# Reshaping a minibinder against a metal-sensing repressor

The target, a metal-sensing transcriptional repressor from Eubacteriales: MSEPCRCFNEGGRRKTRREPRTKKLLLNRLKRIEGQLHGLVRMLEEDAYCNDILIQSAAVSAAIRAFNKELLDEHIRGCVAGDIKNGRDEIFDELSETLRMLIR

The starting minibinder, 92 residues long: SGEDEELARLLRERAQEAIREGNALRVAQVLATLVVAGLEEAAREMARLAIEAGVLTEGSLEEFDSFGDEETKEMVKQALQRAMERAERAAQ

Computed backbone of the complex, before any changes:
Amino acid sequence: MSEPCRCFNEGGRRKTRREPRTKKLLLNRLKRIEGQLHGLVRMLEEDAYCNDILIQSAAVSAAIRAFNKELLDEHIRGCVAGDIKNGRDEIFDELSETLRMLIR
Amino acid sequence: SGEDEELARLLRERAQEAIREGNALRVAQVLATLVVAGLEEAAREMARLAIEAGVLTEGSLEEFDSFGDEETKEMVKQALQRAMERAERAAQ
Repeated sequence: MSEPCRCFNEGGRRKTRREPRTKKLLLNRLKRIEGQLHGLVRMLEEDAYCNDILIQSAAVSAAIRAFNKELLDEHIRGCVAGDIKNGRDEIFDELSETLRMLIR
Repeated sequence: SGEDEELARLLRERAQEAIREGNALRVAQVLATLVVAGLEEAAREMARLAIEAGVLTEGSLEEFDSFGDEETKEMVKQALQRAMERAERAAQ
């Protein structure tokens, strides 16, 4: 069980520090998605049947949603919880905006 | 788990504060956070309290588009529906 992530400021931007193992797992999810996208490019270049391409595209979309779910879970348990504990309740406004952007 | 219990406690406190203040938007935000974190029992409990306090209504669920996905919105709607049904039975 990894420690919750922490938010900090660097160069005027808010950043999140993660345990190296957690970061590696998230990067591996993204690398798999990258590979899936390269596969879509090849299918289109090779004139693959459109239905086959659409099925693969749906799989990529599902993989992105799974990555988002993991990242949101980490964010809520780490930075969001930390901000709440310290009375920085404006984090709820920020989270609400993020969730709105992720609909669909 | 102990982390889930601590998070649920923090979020319940904020929901109850928002309910006391009549802040429907903040209540909706806290409910959404509970659902996304997988703390559904706490979310249902807080939704019931918000409805009983008159801060949340079924119409308020339309403002919950920030809940991210349809499963989240449906769970909050179901909690609201159950609370309304309990209120109707109590009134008879």

The site is mostly helical and mixes hydrophobic target residues (I76, I84, F92, L99) with charged ones (R77, K85, D89, D93). The starting binder meets it with helices 1 and 2. All structures and binding outcomes here are predictions, with no experimental measurements behind them.

Each round mutates the baseline, the best design so far, which is replaced only when a variant comes out ahead. Residues belong to the binder unless marked as the target's.

## Helix 5 and the interface margins

What does K77→E do in helix 5, where the lysine has no lasting target contact? Computed binding stays about level, and the baseline stands. E77 rests against target I103, a contact that apparently adds little in this pose.

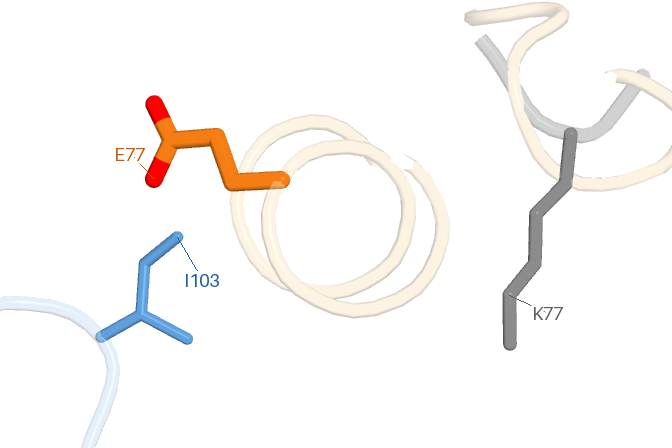
K77→E near target I103, with the old binder laid onto the new pose, the old side chain gray, the new one orange and the target residue blue. In every panel, a dashed line is a polar contact in that particular model; a bond that most other predictions lack is treated as absent in the text.

What about G59→V + T72→V, at a loop position and a helix 5 position that both lack steady target contact? The modelled interface improves, and this becomes the baseline. Neither valine engages the target, but the pose shifts: Q29 hydrogen-bonds to target S96, V36 meets target L72, and K77 meets target I103. The benefit is probably indirect and cannot be assigned to either mutation alone.

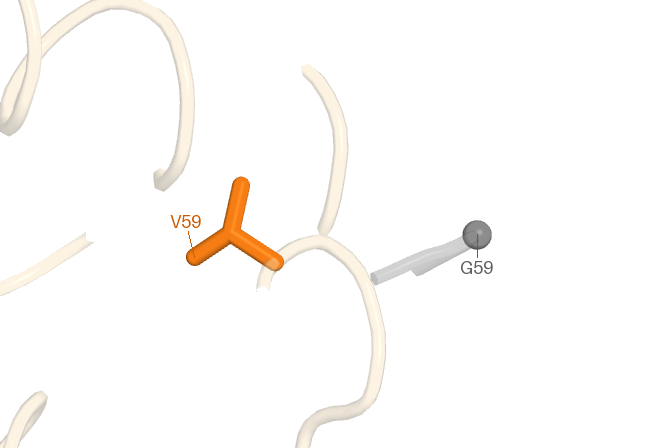
G59→V, with the old binder laid onto the new pose and no target residue close enough to draw.

How does A37→S + M75→F fare, when A37 makes a backbone hydrogen bond to target R77 and M75 in helix 5 has no steady target partner? It comes out behind in the prediction. S37 keeps the bond, F75 stays off the target, and V36 loses target I76. That lost hydrophobic contact may contribute, though either mutation could be responsible.

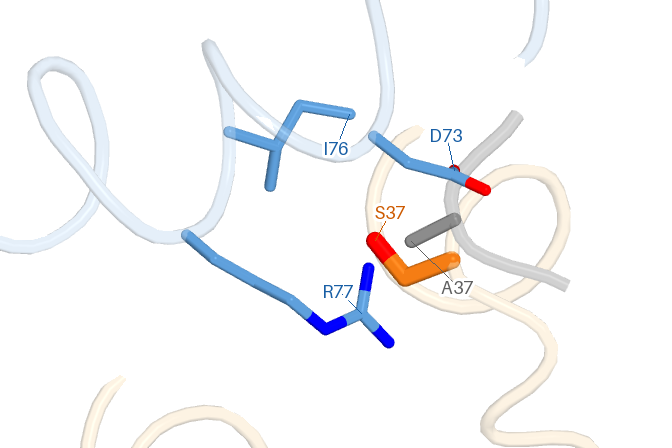
A37→S beside target D73, I76 and R77.

## Helices 1 and 2 around target F92

What follows from L10→D + R14→M in helix 1? L10 lies against target K85, while R14 touches target I84 and F92, hydrogen-bonds to the backbone of that isoleucine and forms a salt bridge with target D89. Computed binding goes down. D10 only grazes target I84 and K85, and M14 lies against target I84, D89 and F92 without the polar bonds. Methionine offers much of arginine's reach but none of its charge, which may explain part of the loss.

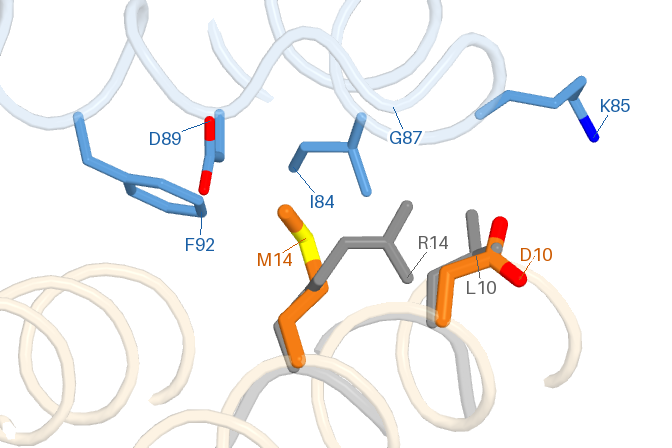
L10→D + R14→M among target I84, K85, G87, D89 and F92.

What happens with R26→N in helix 2, where the arginine forms salt bridges with target D89 and D93 and leans on target F92? The variant is predicted to bind far worse. N26 merely brushes the aromatic ring, and the salt bridges are gone. This lone mutation suggests that the acidic patch needs a long, positive side chain.

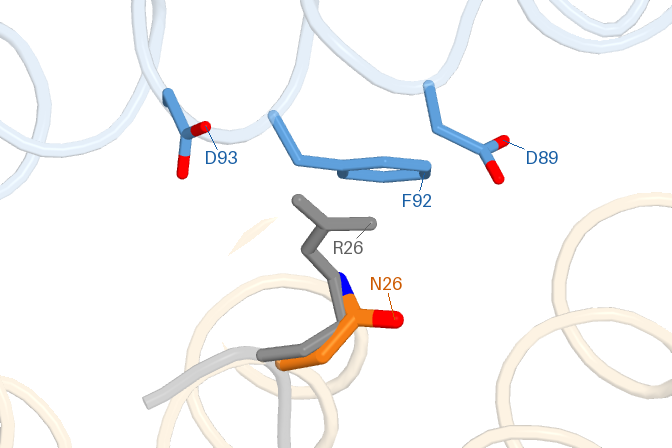
R26→N facing target D89, F92 and D93.

Where does A37→S + E40→M lead, given A37's backbone bond to target R77 and no steady target contact for E40 in helix 3? The predicted effect is positive, and both mutations join the baseline. S37 keeps the bond, M40 stays off the target, and target I76 gains contact with L7 while losing V36. These contacts do not clearly explain the gain. Since A37→S also appeared in a losing pair, its partner mutation may matter.

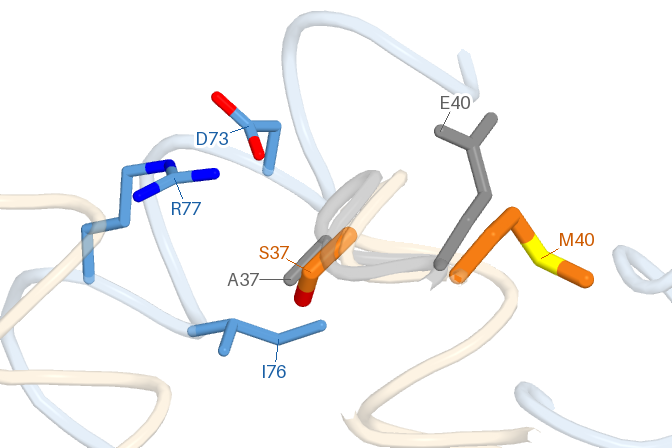
A37→S + E40→M, shown with target D73, I76 and R77.

What comes of L10→S + Q29→K? L10 touches target K85, and Q29 in helix 2 lies against target F92 while hydrogen-bonding to target D93 and S96. The modelled interface deteriorates sharply. No reliable pose emerges, so the new contacts cannot be read. Lysine cannot accept hydrogen bonds as glutamine can, and serine offers little hydrophobic surface, but either explanation is conjecture.

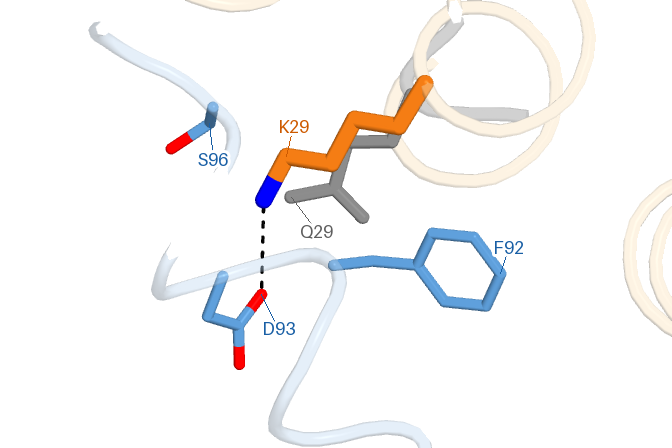
Q29→K with target F92, D93 and S96.

How does the design respond to R26→A + E70→L? In this baseline R26 contacts target F92 and pairs with target D93, while E70 in helix 5 skims target R104. Computed binding goes down steeply. Neither new residue holds a target contact, and R14 loses its bond to the backbone of target I84. The loss of R26 is the likelier cause, given the asparagine result.

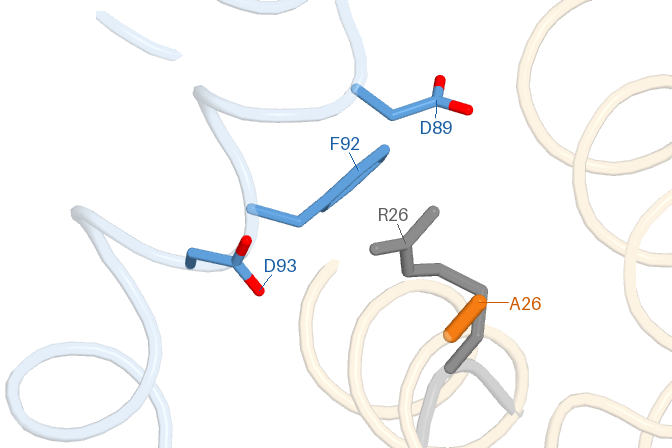
R26→A opposite target D89, F92 and D93.

What does D4→G + L11→Y bring to helix 1, where D4 forms a salt bridge with target R77 and L11 touches target F92? The pair comes out far behind in the prediction. Y11 contacts target I76 and F92 and hydrogen-bonds to the isoleucine's backbone, but target R77 loses both the salt bridge and its bond to S37. Those losses may outweigh the new contacts, and glycine may also loosen the helix.

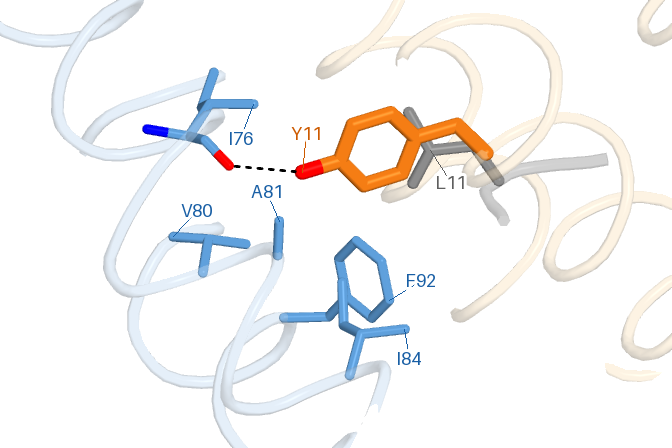
L11→Y among target I76, V80, A81, I84 and F92.

What is the effect of T33→S + S37→A in helix 2, with T33 resting on target I76 and S37 bonded through its backbone to target R77? The design is predicted to bind worse. A37 keeps the bond, but S33 makes only glancing contact with target I76, F92 and L99, and V36 trades target I103 for I76. Threonine's methyl group may fill useful space, although the reversal at position 37 could also count.

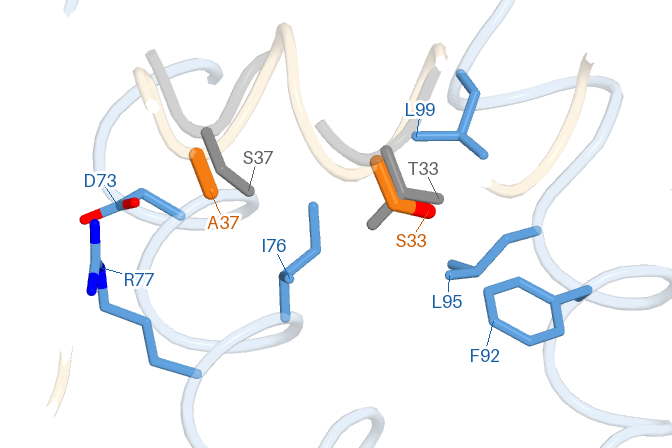
T33→S + S37→A near target I76, R77, F92 and L99.

How do the aromatic residues of Q29→F + L80→Y fare? Q29 touches target F92 and bonds to target D93 and S96, while L80 in helix 5 sits against target L99 and R100. The predicted effect is strongly negative, and no trustworthy pose is found. Phenylalanine cannot supply glutamine's hydrogen bonds, and either ring might crowd the interface. Both rounds that replace Q29 end this way, hinting that its amide matters, though neither isolates it.

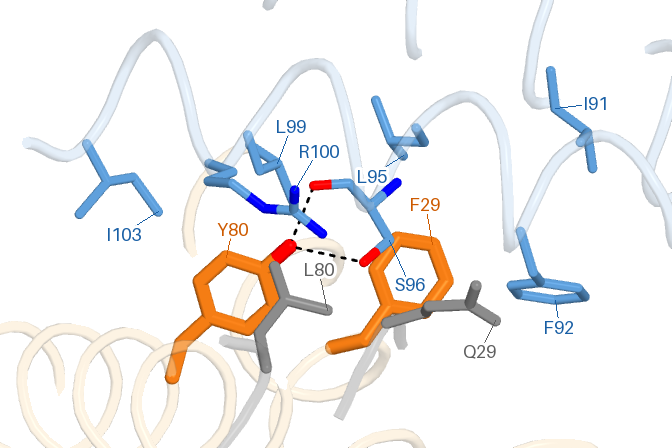
Q29→F + L80→Y with target F92, S96, L99, R100 and I103.

What results from R26→K + V30→Q, when both original residues touch target F92 and R26 also pairs with target D93? Computed binding falls a long way. Q30 still meets the ring, K26 pairs with target D89 instead, and R14 loses its bond to the backbone of target I84. Positive charge alone may not replace arginine's geometry, and a polar residue beside the ring may carry its own cost.

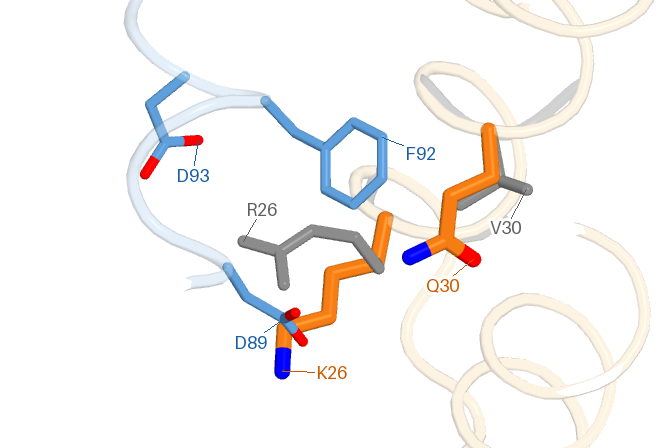
R26→K + V30→Q beside target D89, F92 and D93.

## The target's C-terminal end

What changes with V30→I + K73→V, where V30 contacts target F92 and K73 in helix 5 lightly brushes target I103 and R104? The prediction is essentially a tie, so the baseline stays. Both new residues make much the same contacts as the old, though Q81 no longer rests on target R100. Position 30 seems to tolerate a slightly larger hydrophobic side chain.

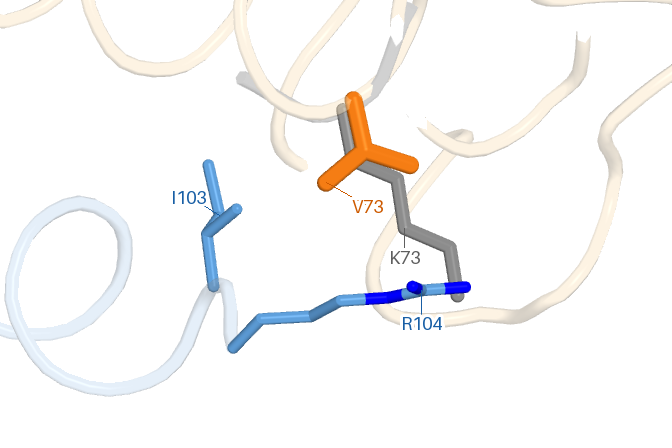
K73→V near target I103 and R104.

What does K77→E do on the present baseline, where the lysine lies against target I103? Computed binding goes up, and the mutation is carried forward. E77 keeps that contact and adds a salt bridge with target R104, while V36 regains target I76. The same mutation made no such bridge in the first round, so the intervening changes have probably brought the charges within reach.

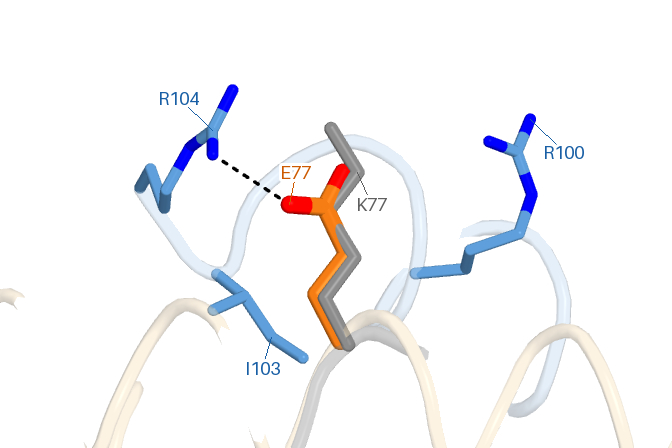
K77→E with target R100, I103 and R104.

## Across the site, from target I84 to I103

How does R14→L + S37→F turn out? R14 touches target I84, bonds to its backbone and pairs with target D89, while S37 makes its backbone bond to target R77. The modelled interface deteriorates badly. F37 reaches target L72, D73 and I76, and L14 still touches target I84, but the polar bonds of both old residues disappear. V36 also loses target L72. Added hydrophobic bulk seems a poor exchange for those interactions.

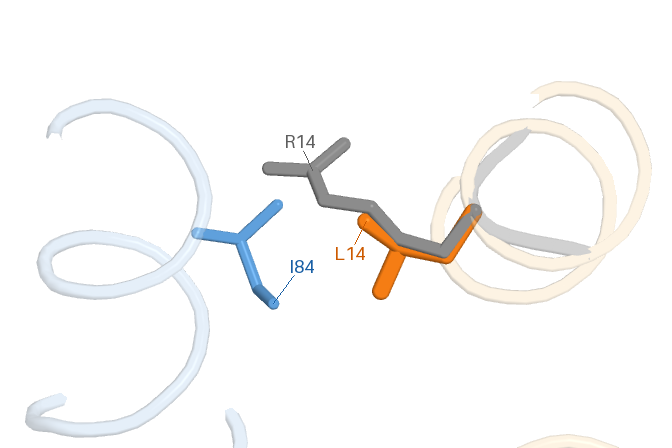
R14→L beside target I84, with the old binder laid onto the new pose.

What about K73→I + V76→F in helix 5, where both old residues graze target I103 and K73 also skims target R104? Predicted binding is about unchanged, and the baseline is kept. I73 settles against both target residues, F76 remains marginal, and V35 replaces A32 against target I103. The contacts appear to be rearranged with little net benefit.

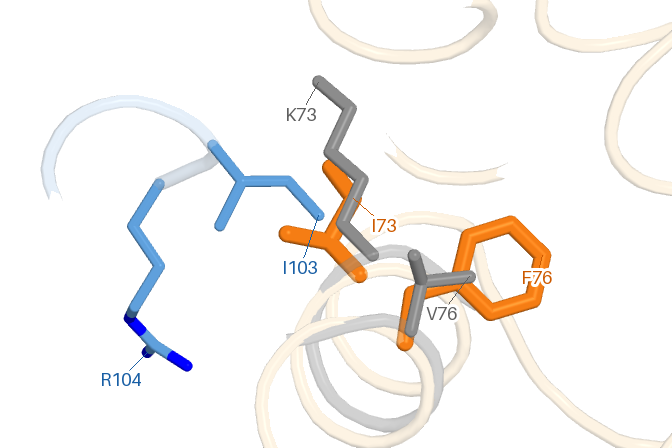
K73→I + V76→F next to target I103 and R104.

Where does L10→V + A32→M leave the design, with L10 on target K85 and A32 in helix 2 against target L99 and I103? It lands far behind in the prediction. V10 contacts target I84 and K85, but M32 keeps only target L99, V36 loses target L99 and I103, and E88 approaches the like-charged target E97. The larger methionine may disturb a close fit, though the valine cannot be ruled out.

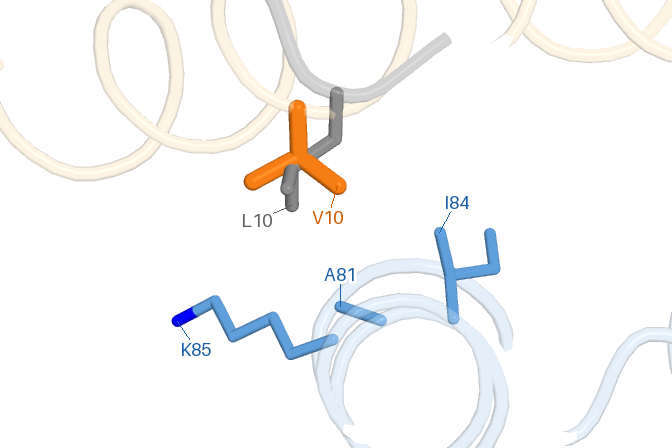
L10→V near target A81, I84 and K85.

What happens under R14→L + A32→G, which alters the residues meeting target I84 and D89 and target L99 and I103, respectively? This variant is predicted to bind much worse. L14 retains only its nonpolar contact with target I84, and G32 hardly reaches alanine's former partners. Helix 1 also loses the contacts of D4, L10 and L11 with target R77, K85 and F92, and D4 nears the negative target D73. The disruption appears to spread well beyond the mutated positions.

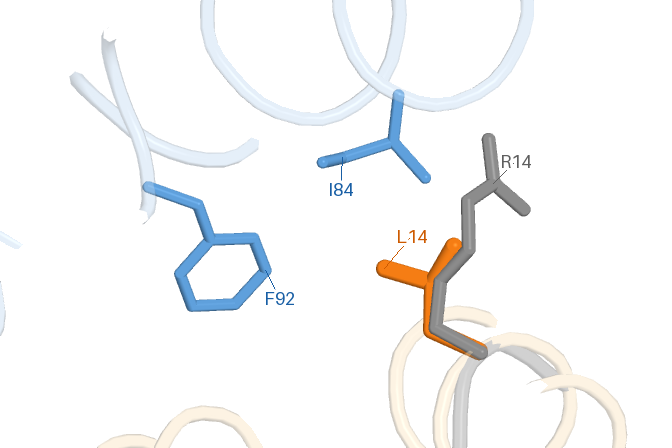
R14→L with target I84 and F92, the old binder laid onto the new pose.

What does E6→R + R14→I yield, when E6 just brushes target K85 and R14 bonds to target D89 and the backbone of target I84? The predicted effect is negative. R6 finds no steady target partner, I14 touches target I84 and F92 without polar bonds, and L7 loses target I76. Every hydrophobic replacement of R14 falls behind, even though each also ends the close approach of E17 to the like-charged target D89. That points to arginine's polar bonds, although a second mutation is always present.

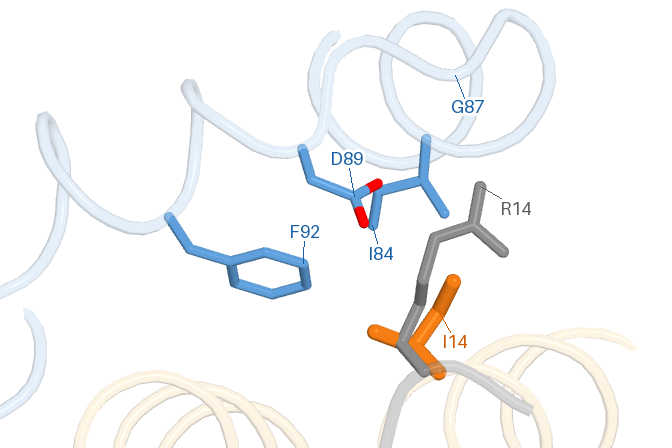
R14→I among target I84, G87, D89 and F92.

## The whole interface

The best design carries A37→S + E40→M + G59→V + T72→V + K77→E. It is predicted to bind far better than the start, with a confidently modelled interface.

Its sequence: SGEDEELARLLRERAQEAIREGNALRVAQVLATLVVSGLMEAAREMARLAIEAGVLTEVSLEEFDSFGDEEVKEMVEQALQRAMERAERAAQ

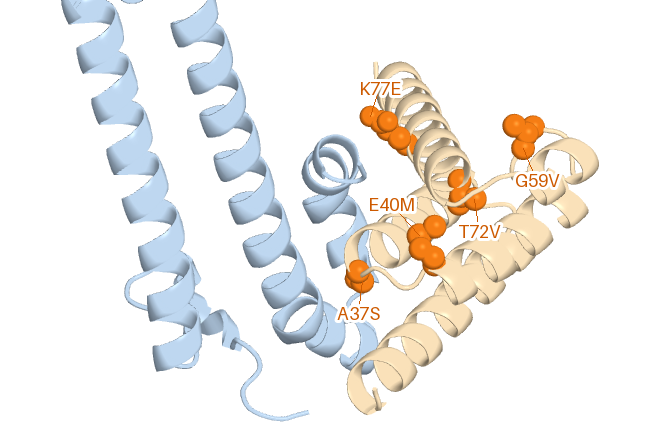
The final complex, with the target pale blue, the binder pale orange and the side chains that differ from the start as orange spheres.

The predictions favor a compact, largely hydrophobic center: L7 and T33 against target I76, L11 and V30 against target F92, and A32 and V36 against target L99 and I103. L10 and L80 extend this surface toward target K85 and R100.

Around that center, they favor well-placed polar groups. Single mutations support arginine at 26, facing target D93, and glutamate at 77 when it can reach target R104. Paired mutations suggest keeping arginine at 14 for target I84 and D89, glutamine at 29 for target D93 and S96, and aspartate at 4 for target R77.

The predictions disfavor trading those polar bonds for hydrophobic bulk, and designs that resize A32 or trim T33 also fall behind. Extra hydrophobic surface at 73 and 76 brings no clear computed gain, whereas positions without target contact deserve attention because they may change how the binder sits.